Binding a nanobody to ADP-ribosyl-(dinitrogen reductase) hydrolase

A surface that mixes charged and nonpolar side chains poses a chemical problem: a binder must cover the oily parts while compensating any charges it takes away from water. Our site, on an ADP-ribosyl-(dinitrogen reductase) hydrolase from Pseudomonadota, is such a surface. A helix presents isoleucine and phenylalanine among lysines and a glutamate, and nearby strands and loops add charges of both signs.

The target sequence is: MSGENDDPFLISARVRQKLADKHNVVPAEVEQCFLNFNGSQFLEDEREEHRTDPSTKWFISETDSGRLLKICFMFYEDRQKFAIKSAFEPNKAEIEMFFKAK

The starting nanobody is: QVQLQESGGGLVQPGGSLRLSCAASGSISGMHSLGWYRQDPGKGRELVALIWDDDSTAYAGSVKGRFTISRDNAKNTVYLEMSSLKPEDTAVYYCNARKKYSDGRWQAFWGQGTQVTVSS

The two are predicted to dock like this:
């Protein structure tokens, strides 16, 4: 996917602060998780309490250092951007759920 | 610094079994998790199985019920028992160890890989 130098990720100042404060996650780790993702299907969780438009999607991948993260995002087709909603270390049940669905 | 070396790969017929071993040059008992990954040419690395420090495990859906990860801390060795092998299991299999440091940093250790080929 050749970009035109545009950053495909949207991480707002509020989300950056939440990731740092609550989860000790930096934007580079989120980007690494996308790059290291093997092209499997992103999952949607329509059972979440808050539905979004576009729908929130998620996956589990690893950073370059081997850290596993669950990444939650919305994809805006008109802008071709991944808007990051959350990123954190998944618990074992979340890991199992993701790999079972693969 | 821990070095990982896989062995036990080879050519096997569909429905067959293999046991992969991963010998570590140092203690594996301090690792947050140990795992096996696999990779086809031109594709990304895919997690196959994980075992955590409390011996709980997780498996990719495509291998659950057919593969079993285990470890022997006294021998610093991780195993992957593979049964009911299918052609789609053909890949280079990599051993992995993850360490989490008290300051929150992570470090991954990787083996060089062992080829598994399932072909009739």
């Amino acid at each position: 996917m050749s970009g035109e130098n545009d950053d495909p990720f949207l991480i707002s100042a509020r989300v950056r602060q939440k990731l740092a404060d609550k989860h000790n996650v930096v934007p580079a780790e989120v980007e690494q998780c996308f790059l290291n993702f093997n092209g499997s299907q992103f999952l949607e969780d329509e059972r979440e309490e808050h539905r979004t438009d576009p729908s929130t999607k998620w996956f589990i991948s690893e950073t370059d250092s081997g850290r596993l993260l669950k990444i939650c995002f919305m994809f805006y087709e008109d802008r071709q951007k991944f808007a990051i909603k959350s990123a954190f270390e998944p618990n074992k049940a979340e890991i199992e759920m993701f790999f079972k669905a693969k | 610094q821990v070095q990982l070396q896989e062995s036990g790969g080879g050519l096997v017929q569909p429905g067959g079994s293999l046991r992969l071993s991963c010998a570590a040059s140092g203690s594996i008992s301090g690792m947050h998790s140990l795992g096996w990954y696999r990779q086809d040419p031109g594709k990304g690395r895919e997690l196959v199985a994980l075992i955590w420090d409390d011996d709980s495990t997780a498996y990719a859906g495509s291998v659950k019920g057919r593969f079993t990860i285990s470890r022997d801390n006294a021998k610093n060795t991780v195993y992957l028992e593979m049964s009911s092998l299918k052609p789609e299991d053909t890949a280079v299999y990599y051993c992995n160890a993850r360490k989490k440091y008290s300051d929150g940093r992570w470090q991954a250790f990787w083996g060089q890989g062992t080829q598994v080929t399932v072909s009739s």

Numbering is sequential along each chain and follows no antibody scheme. Every structure and outcome here is a computational prediction rather than a measurement.

Initially, the binder's CDR2 loop meets target K92 and I95 on the helix, its framework meets target F99, and its CDR3 loop reaches the strands and loops. Each variant mutates the best design so far, and its mutations are carried forward only where we say so.

We begin with Y59W, at a CDR2 tyrosine that only grazes target F99. According to the structural model, this mutation greatly decreases binding. No reliable bound arrangement emerges. The bulkier indole may not fit, but so slight a contact does not explain the loss.

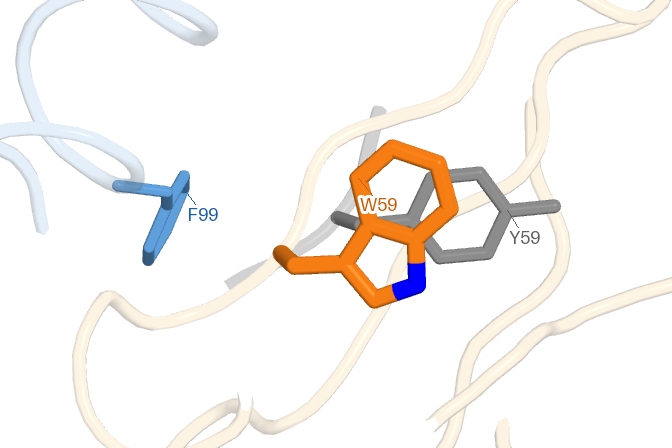
Y59W beside target F99, with the old side chain gray, the new one orange and the target blue. These views use one predicted model apiece and draw its polar contacts as dashes; the text goes by what most predictions agree on, which may be fewer bonds.

W106E replaces a CDR3 tryptophan that lies against target R67 and E89 and hydrogen bonds to the latter. Introduced into this binder, it is a major predicted setback. The model cannot place the nanobody with confidence. Glutamate probably fails by removing a broad packing surface and putting negative charge near target E89.

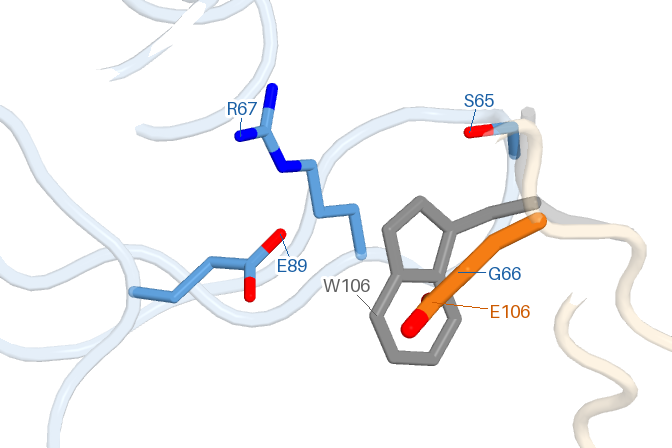
W106E laid onto the earlier design's pose, with target S65, G66, R67 and E89.

Y59R returns to the tyrosine at the edge of target F99. Per the model, it probably does not alter affinity, and the starting design stays. Arginine grazes the same residue, while binder Y37 stops packing against target E62. This position apparently accepts a flexible side chain more readily than a large, rigid one.

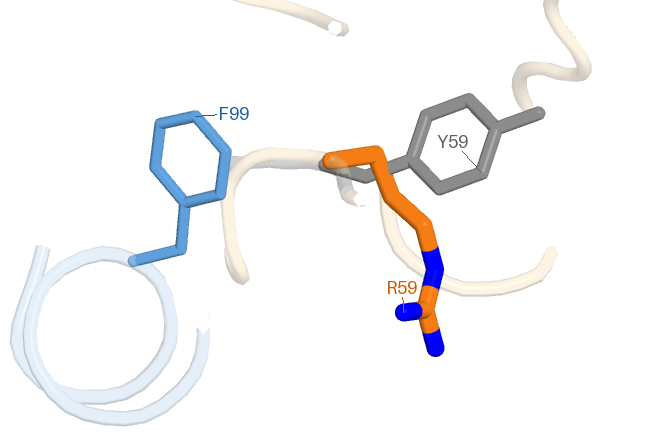
Y59R beside target F99.

R98H/Q107Y changes two CDR3 residues. Binder R98 forms a salt bridge with target E62, hydrogen bonds to the backbone of target G66 and rests on target L68, whereas binder Q107 merely brushes target S65. Due to this pair, the modelled interaction is undermined. The complex has no convincing geometry. Histidine, shorter and mostly neutral, is unlikely to replace arginine's contacts, although the tyrosine may also contribute.

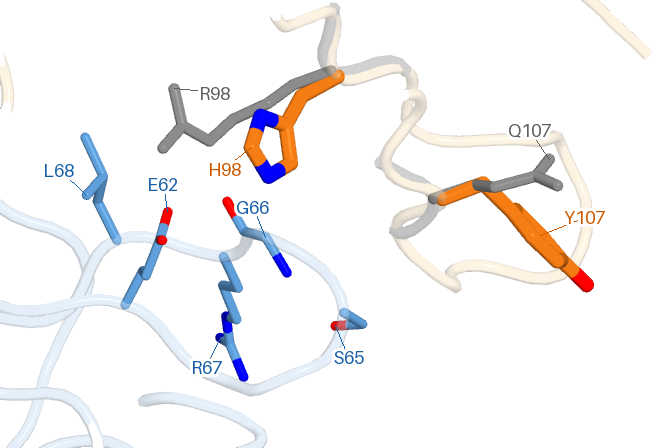
R98H/Q107Y laid onto the earlier design's pose, with target E62, S65, G66, R67 and L68.

W52F/S56D alters a CDR2 tryptophan that covers target K92 and I95, and a serine that hydrogen bonds to that lysine. As far as predicted binding goes, the pair is beneficial, and this becomes the best design so far. Phenylalanine retains both packing contacts, while aspartate lies against the lysine and forms a salt bridge with it. Binder K64 also comes near the like charge of target K100. A smaller ring or the added charge pairing could explain the gain, but we cannot separate them.

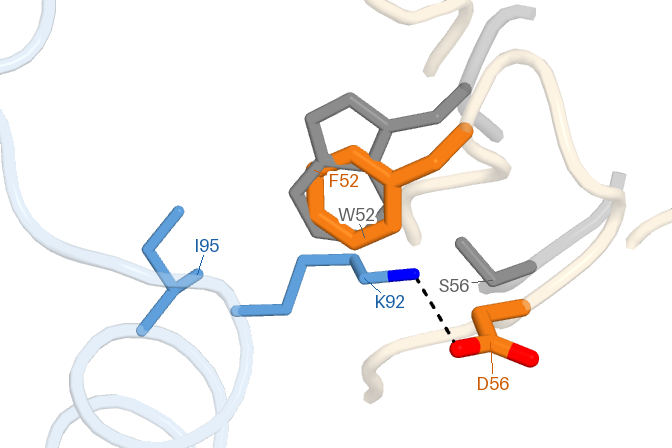
W52F/S56D with target K92 and I95.

On this new background, D54E/Y59R lengthens another aspartate paired with target K92 and replaces the tyrosine now skimming target F99 and K100. According to the model, the pair sharply decreases binding. No dependable pose is found. Since Y59R was neutral earlier, suspicion falls on glutamate's extra length, though the background differs.

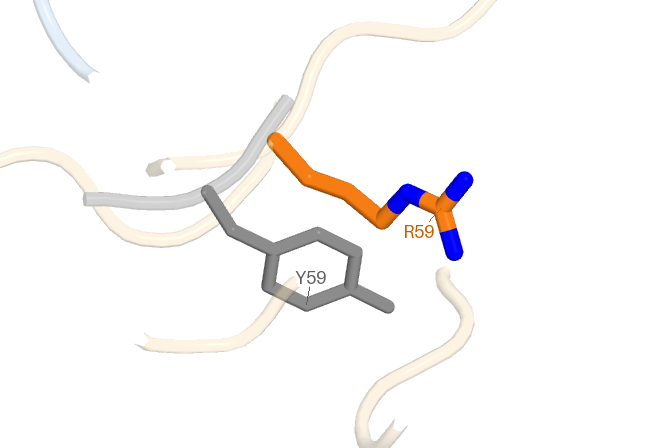
The Y59R mutation of D54E/Y59R, with no target residue close enough to be drawn.

F52Y/K100P adds a hydroxyl to the ring over target K92 and I95, and replaces the CDR3 lysine that pairs with target E89. In this binder, the combination is a severe setback for computed binding. Its placement is uncertain. Proline removes the charge and may distort the loop, but the hydroxyl could also be costly.

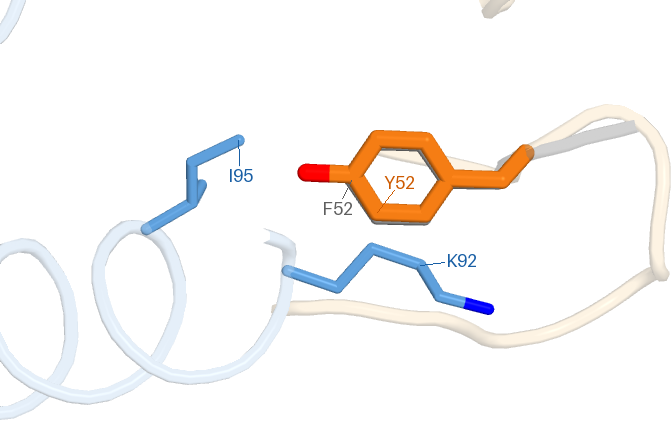
The F52Y mutation of F52Y/K100P, laid onto the earlier design's pose with target K92 and I95.

D54A removes one of the carboxylates paired with target K92. Per the model, it probably lowers affinity a great deal. The nanobody has no well-defined position on the target. This single mutation suggests that binder D54 does a job that nearby D56 cannot cover.

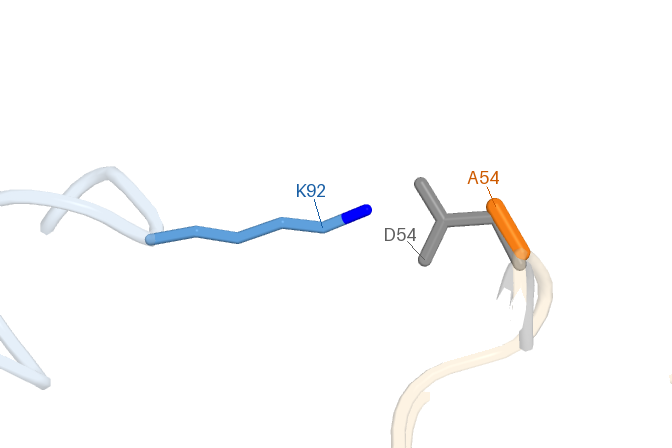
D54A beside target K92.

Y59W/R98G enlarges the ring bordering target F99 and K100, and removes the side chain engaging target E62, G66 and L68. With these mutations, the predicted interaction is badly undermined. No trustworthy complex results. Y59W was already damaging alone, so we cannot tell what losing the arginine adds.

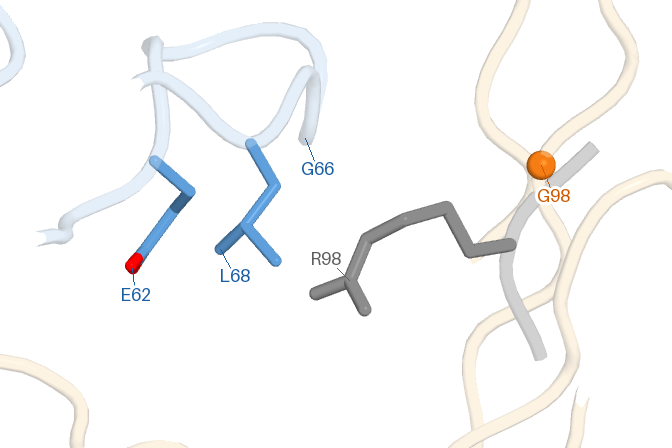
The R98G mutation of Y59W/R98G, with target E62, G66 and L68.

D54H/W106F changes the aspartate paired with target K92 and the tryptophan against target R67 and E89. For modelled binding, the pair is strongly detrimental. The bound arrangement is unresolved. Either could be responsible, since histidine lacks the negative charge and phenylalanine lacks the indole's hydrogen bond donor.

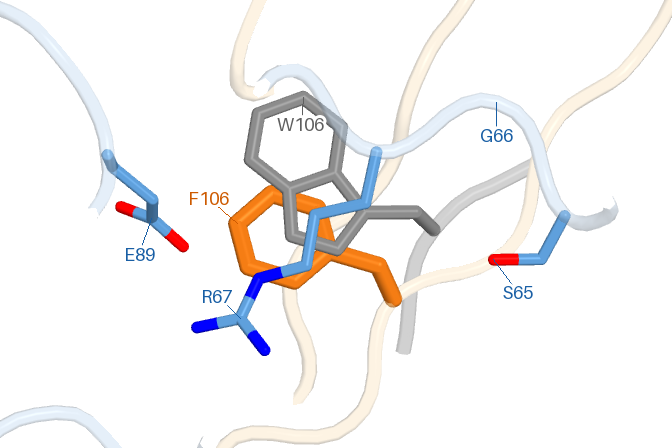
The W106F mutation of D54H/W106F, with target S65, G66, R67 and E89.

F52L exchanges the ring over target K92 and I95 for a branched aliphatic group. The structural model indicates that this greatly decreases binding. It offers no reliable pose. Being nonpolar seems insufficient here, perhaps because a flat ring better covers the isoleucine and the lysine's hydrocarbon stem.

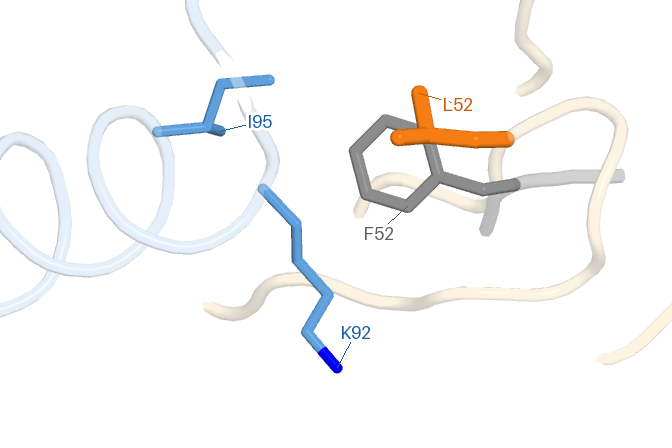
F52L with target K92 and I95.

F52Y/W106Y puts tyrosine at two aromatic positions, one facing target K92 and I95, the other target R67 and E89. Introduced together, these are a large predicted setback. Again the model settles on no clear complex. Aromatic character alone appears inadequate at one position or both.

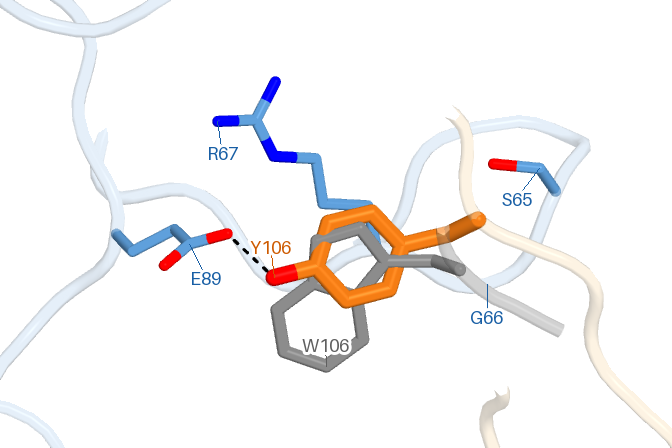
The W106Y mutation of F52Y/W106Y, with target S65, G66, R67 and E89.

F52E/D56E replaces the ring on target K92 and I95 and lengthens an aspartate paired with that lysine. Per the model, affinity probably falls steeply. Binder E56 keeps the salt bridge, but E52 finds no steady partner. Farther away, binder R98 leaves target L68, and binder K100 loses target E89. Lost nonpolar cover and crowded negative charges are plausible causes.

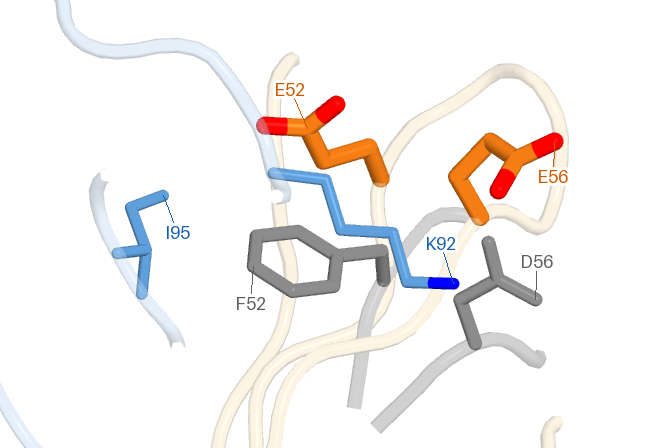
F52E/D56E with target K92 and I95.

A58I enlarges a CDR2 alanine that rests against target E96. Due to this mutation, the predicted interaction is reinforced, and A58I joins W52F/S56D in the best design so far. Isoleucine reaches target K92 and I95 as well as E96, probably filling space along the helix that a methyl group leaves open.

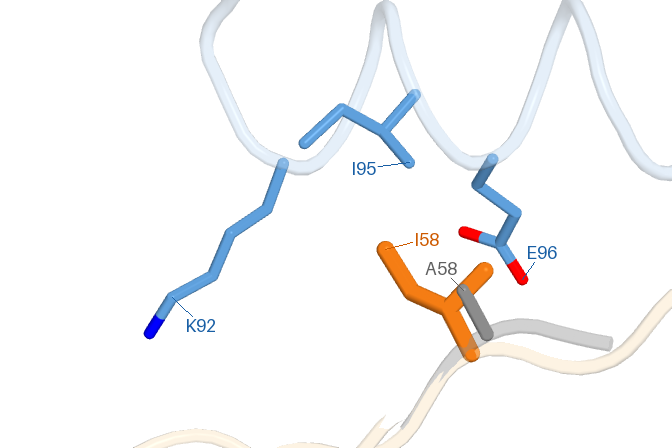
A58I with target K92, I95 and E96.

L50F/I58N changes a leucine that scarcely reaches target I95, along with the isoleucine spanning target K92, I95 and E96. As far as computed binding goes, this is highly detrimental. Phenylalanine now sits against target I95, but asparagine retains only target E96. Binder G61 also loses its backbone hydrogen bond to target F99. Asparagine may cover the helix poorly, or the new ring may displace it.

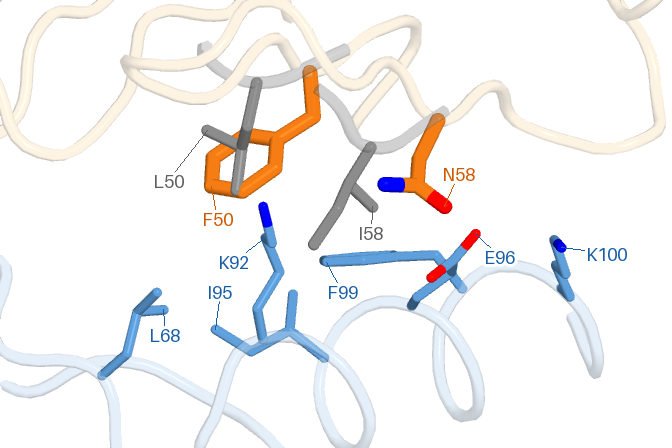
L50F/I58N with target L68, K92, I95, E96, F99 and K100.

D56E/I58F lengthens an aspartate paired with target K92 and puts a ring in place of the same helix-facing isoleucine. According to the model, binding decreases greatly. Phenylalanine keeps the isoleucine's partners and adds target F99. Glutamate keeps the salt bridge but approaches negatively charged target E96, and binder R98 loses its salt bridge to target E62. Repulsion or excess bulk may shift the interface, so touching more residues is no guarantee of improvement.

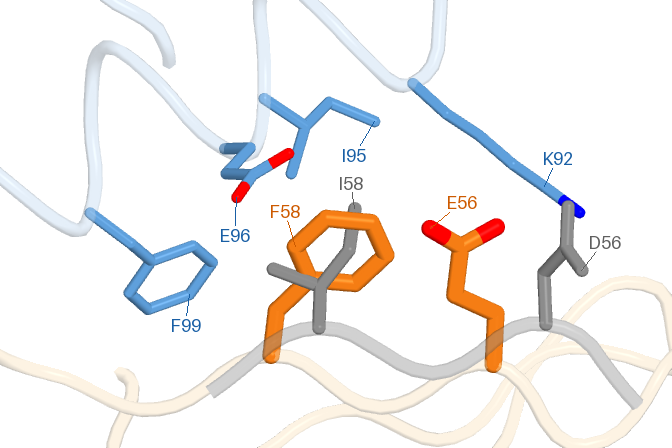
D56E/I58F with target K92, I95, E96 and F99.

K100I/W106F changes both CDR3 partners of target E89: the lysine that pairs with it and the tryptophan that hydrogen bonds to it while also lying against target S65 and R67. In this binder, the pair is a major setback for expected binding. Isoleucine hardly reaches the glutamate, and phenylalanine settles against target G66 and R67. Binder R98 loses its salt bridge and its packing on target L68, and binder A108 loses a backbone hydrogen bond to target S65. Releasing the glutamate probably lets the loop slip.

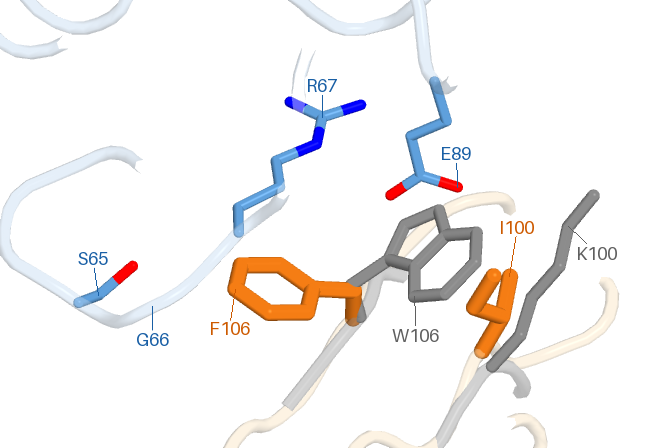
K100I/W106F with the old binder laid onto the new pose, showing target S65, G66, R67 and E89.

D56Y replaces an aspartate whose contact is a salt bridge to target K92. Per the model, affinity is probably about unchanged, and the mutation is not kept. Tyrosine lies along the lysine and hydrogen bonds to target E96, apparently compensating for the lost charge pair.

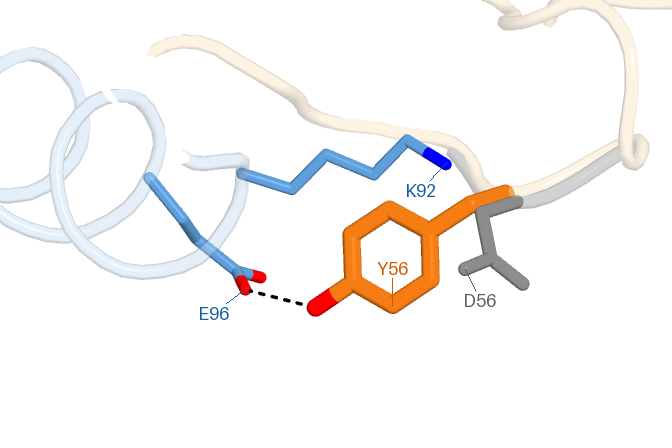
D56Y with target K92 and E96.

The best design overall carries W52F/S56D/A58I. It is predicted to bind far better than the starting nanobody, with moderate confidence in the modelled interface.

Its sequence is: QVQLQESGGGLVQPGGSLRLSCAASGSISGMHSLGWYRQDPGKGRELVALIFDDDDTIYAGSVKGRFTISRDNAKNTVYLEMSSLKPEDTAVYYCNARKKYSDGRWQAFWGQGTQVTVSS

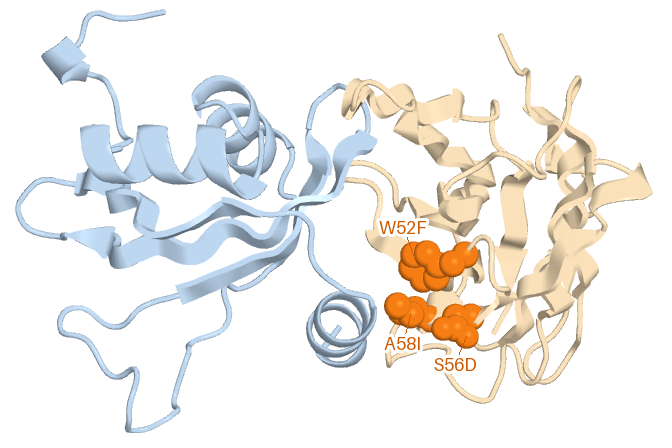
The whole final complex, with the target pale blue, the binder pale orange and the W52F/S56D/A58I side chains as orange spheres.

At the target's helix, the predictions favor nonpolar cover combined with charge pairing to target K92. On the binder, that means phenylalanine rather than leucine at 52, isoleucine at 58 and aspartate at 54. Position 56 is more permissive, accepting aspartate or tyrosine. The framework adds support, with binder L47 and G61 meeting target F99 and binder K64 pairing with target E96.

At the strands and loops, the predictions favor keeping binder R98 for target E62, binder K100 for target E89, and binder W106 for its broad surface and hydrogen bond donor, though only the tryptophan was tested alone. They argue against tryptophan at binder position 59, an acid at 106, removal of the carboxylate at 54, and combinations that gain local packing while giving up salt bridges or backbone hydrogen bonds elsewhere.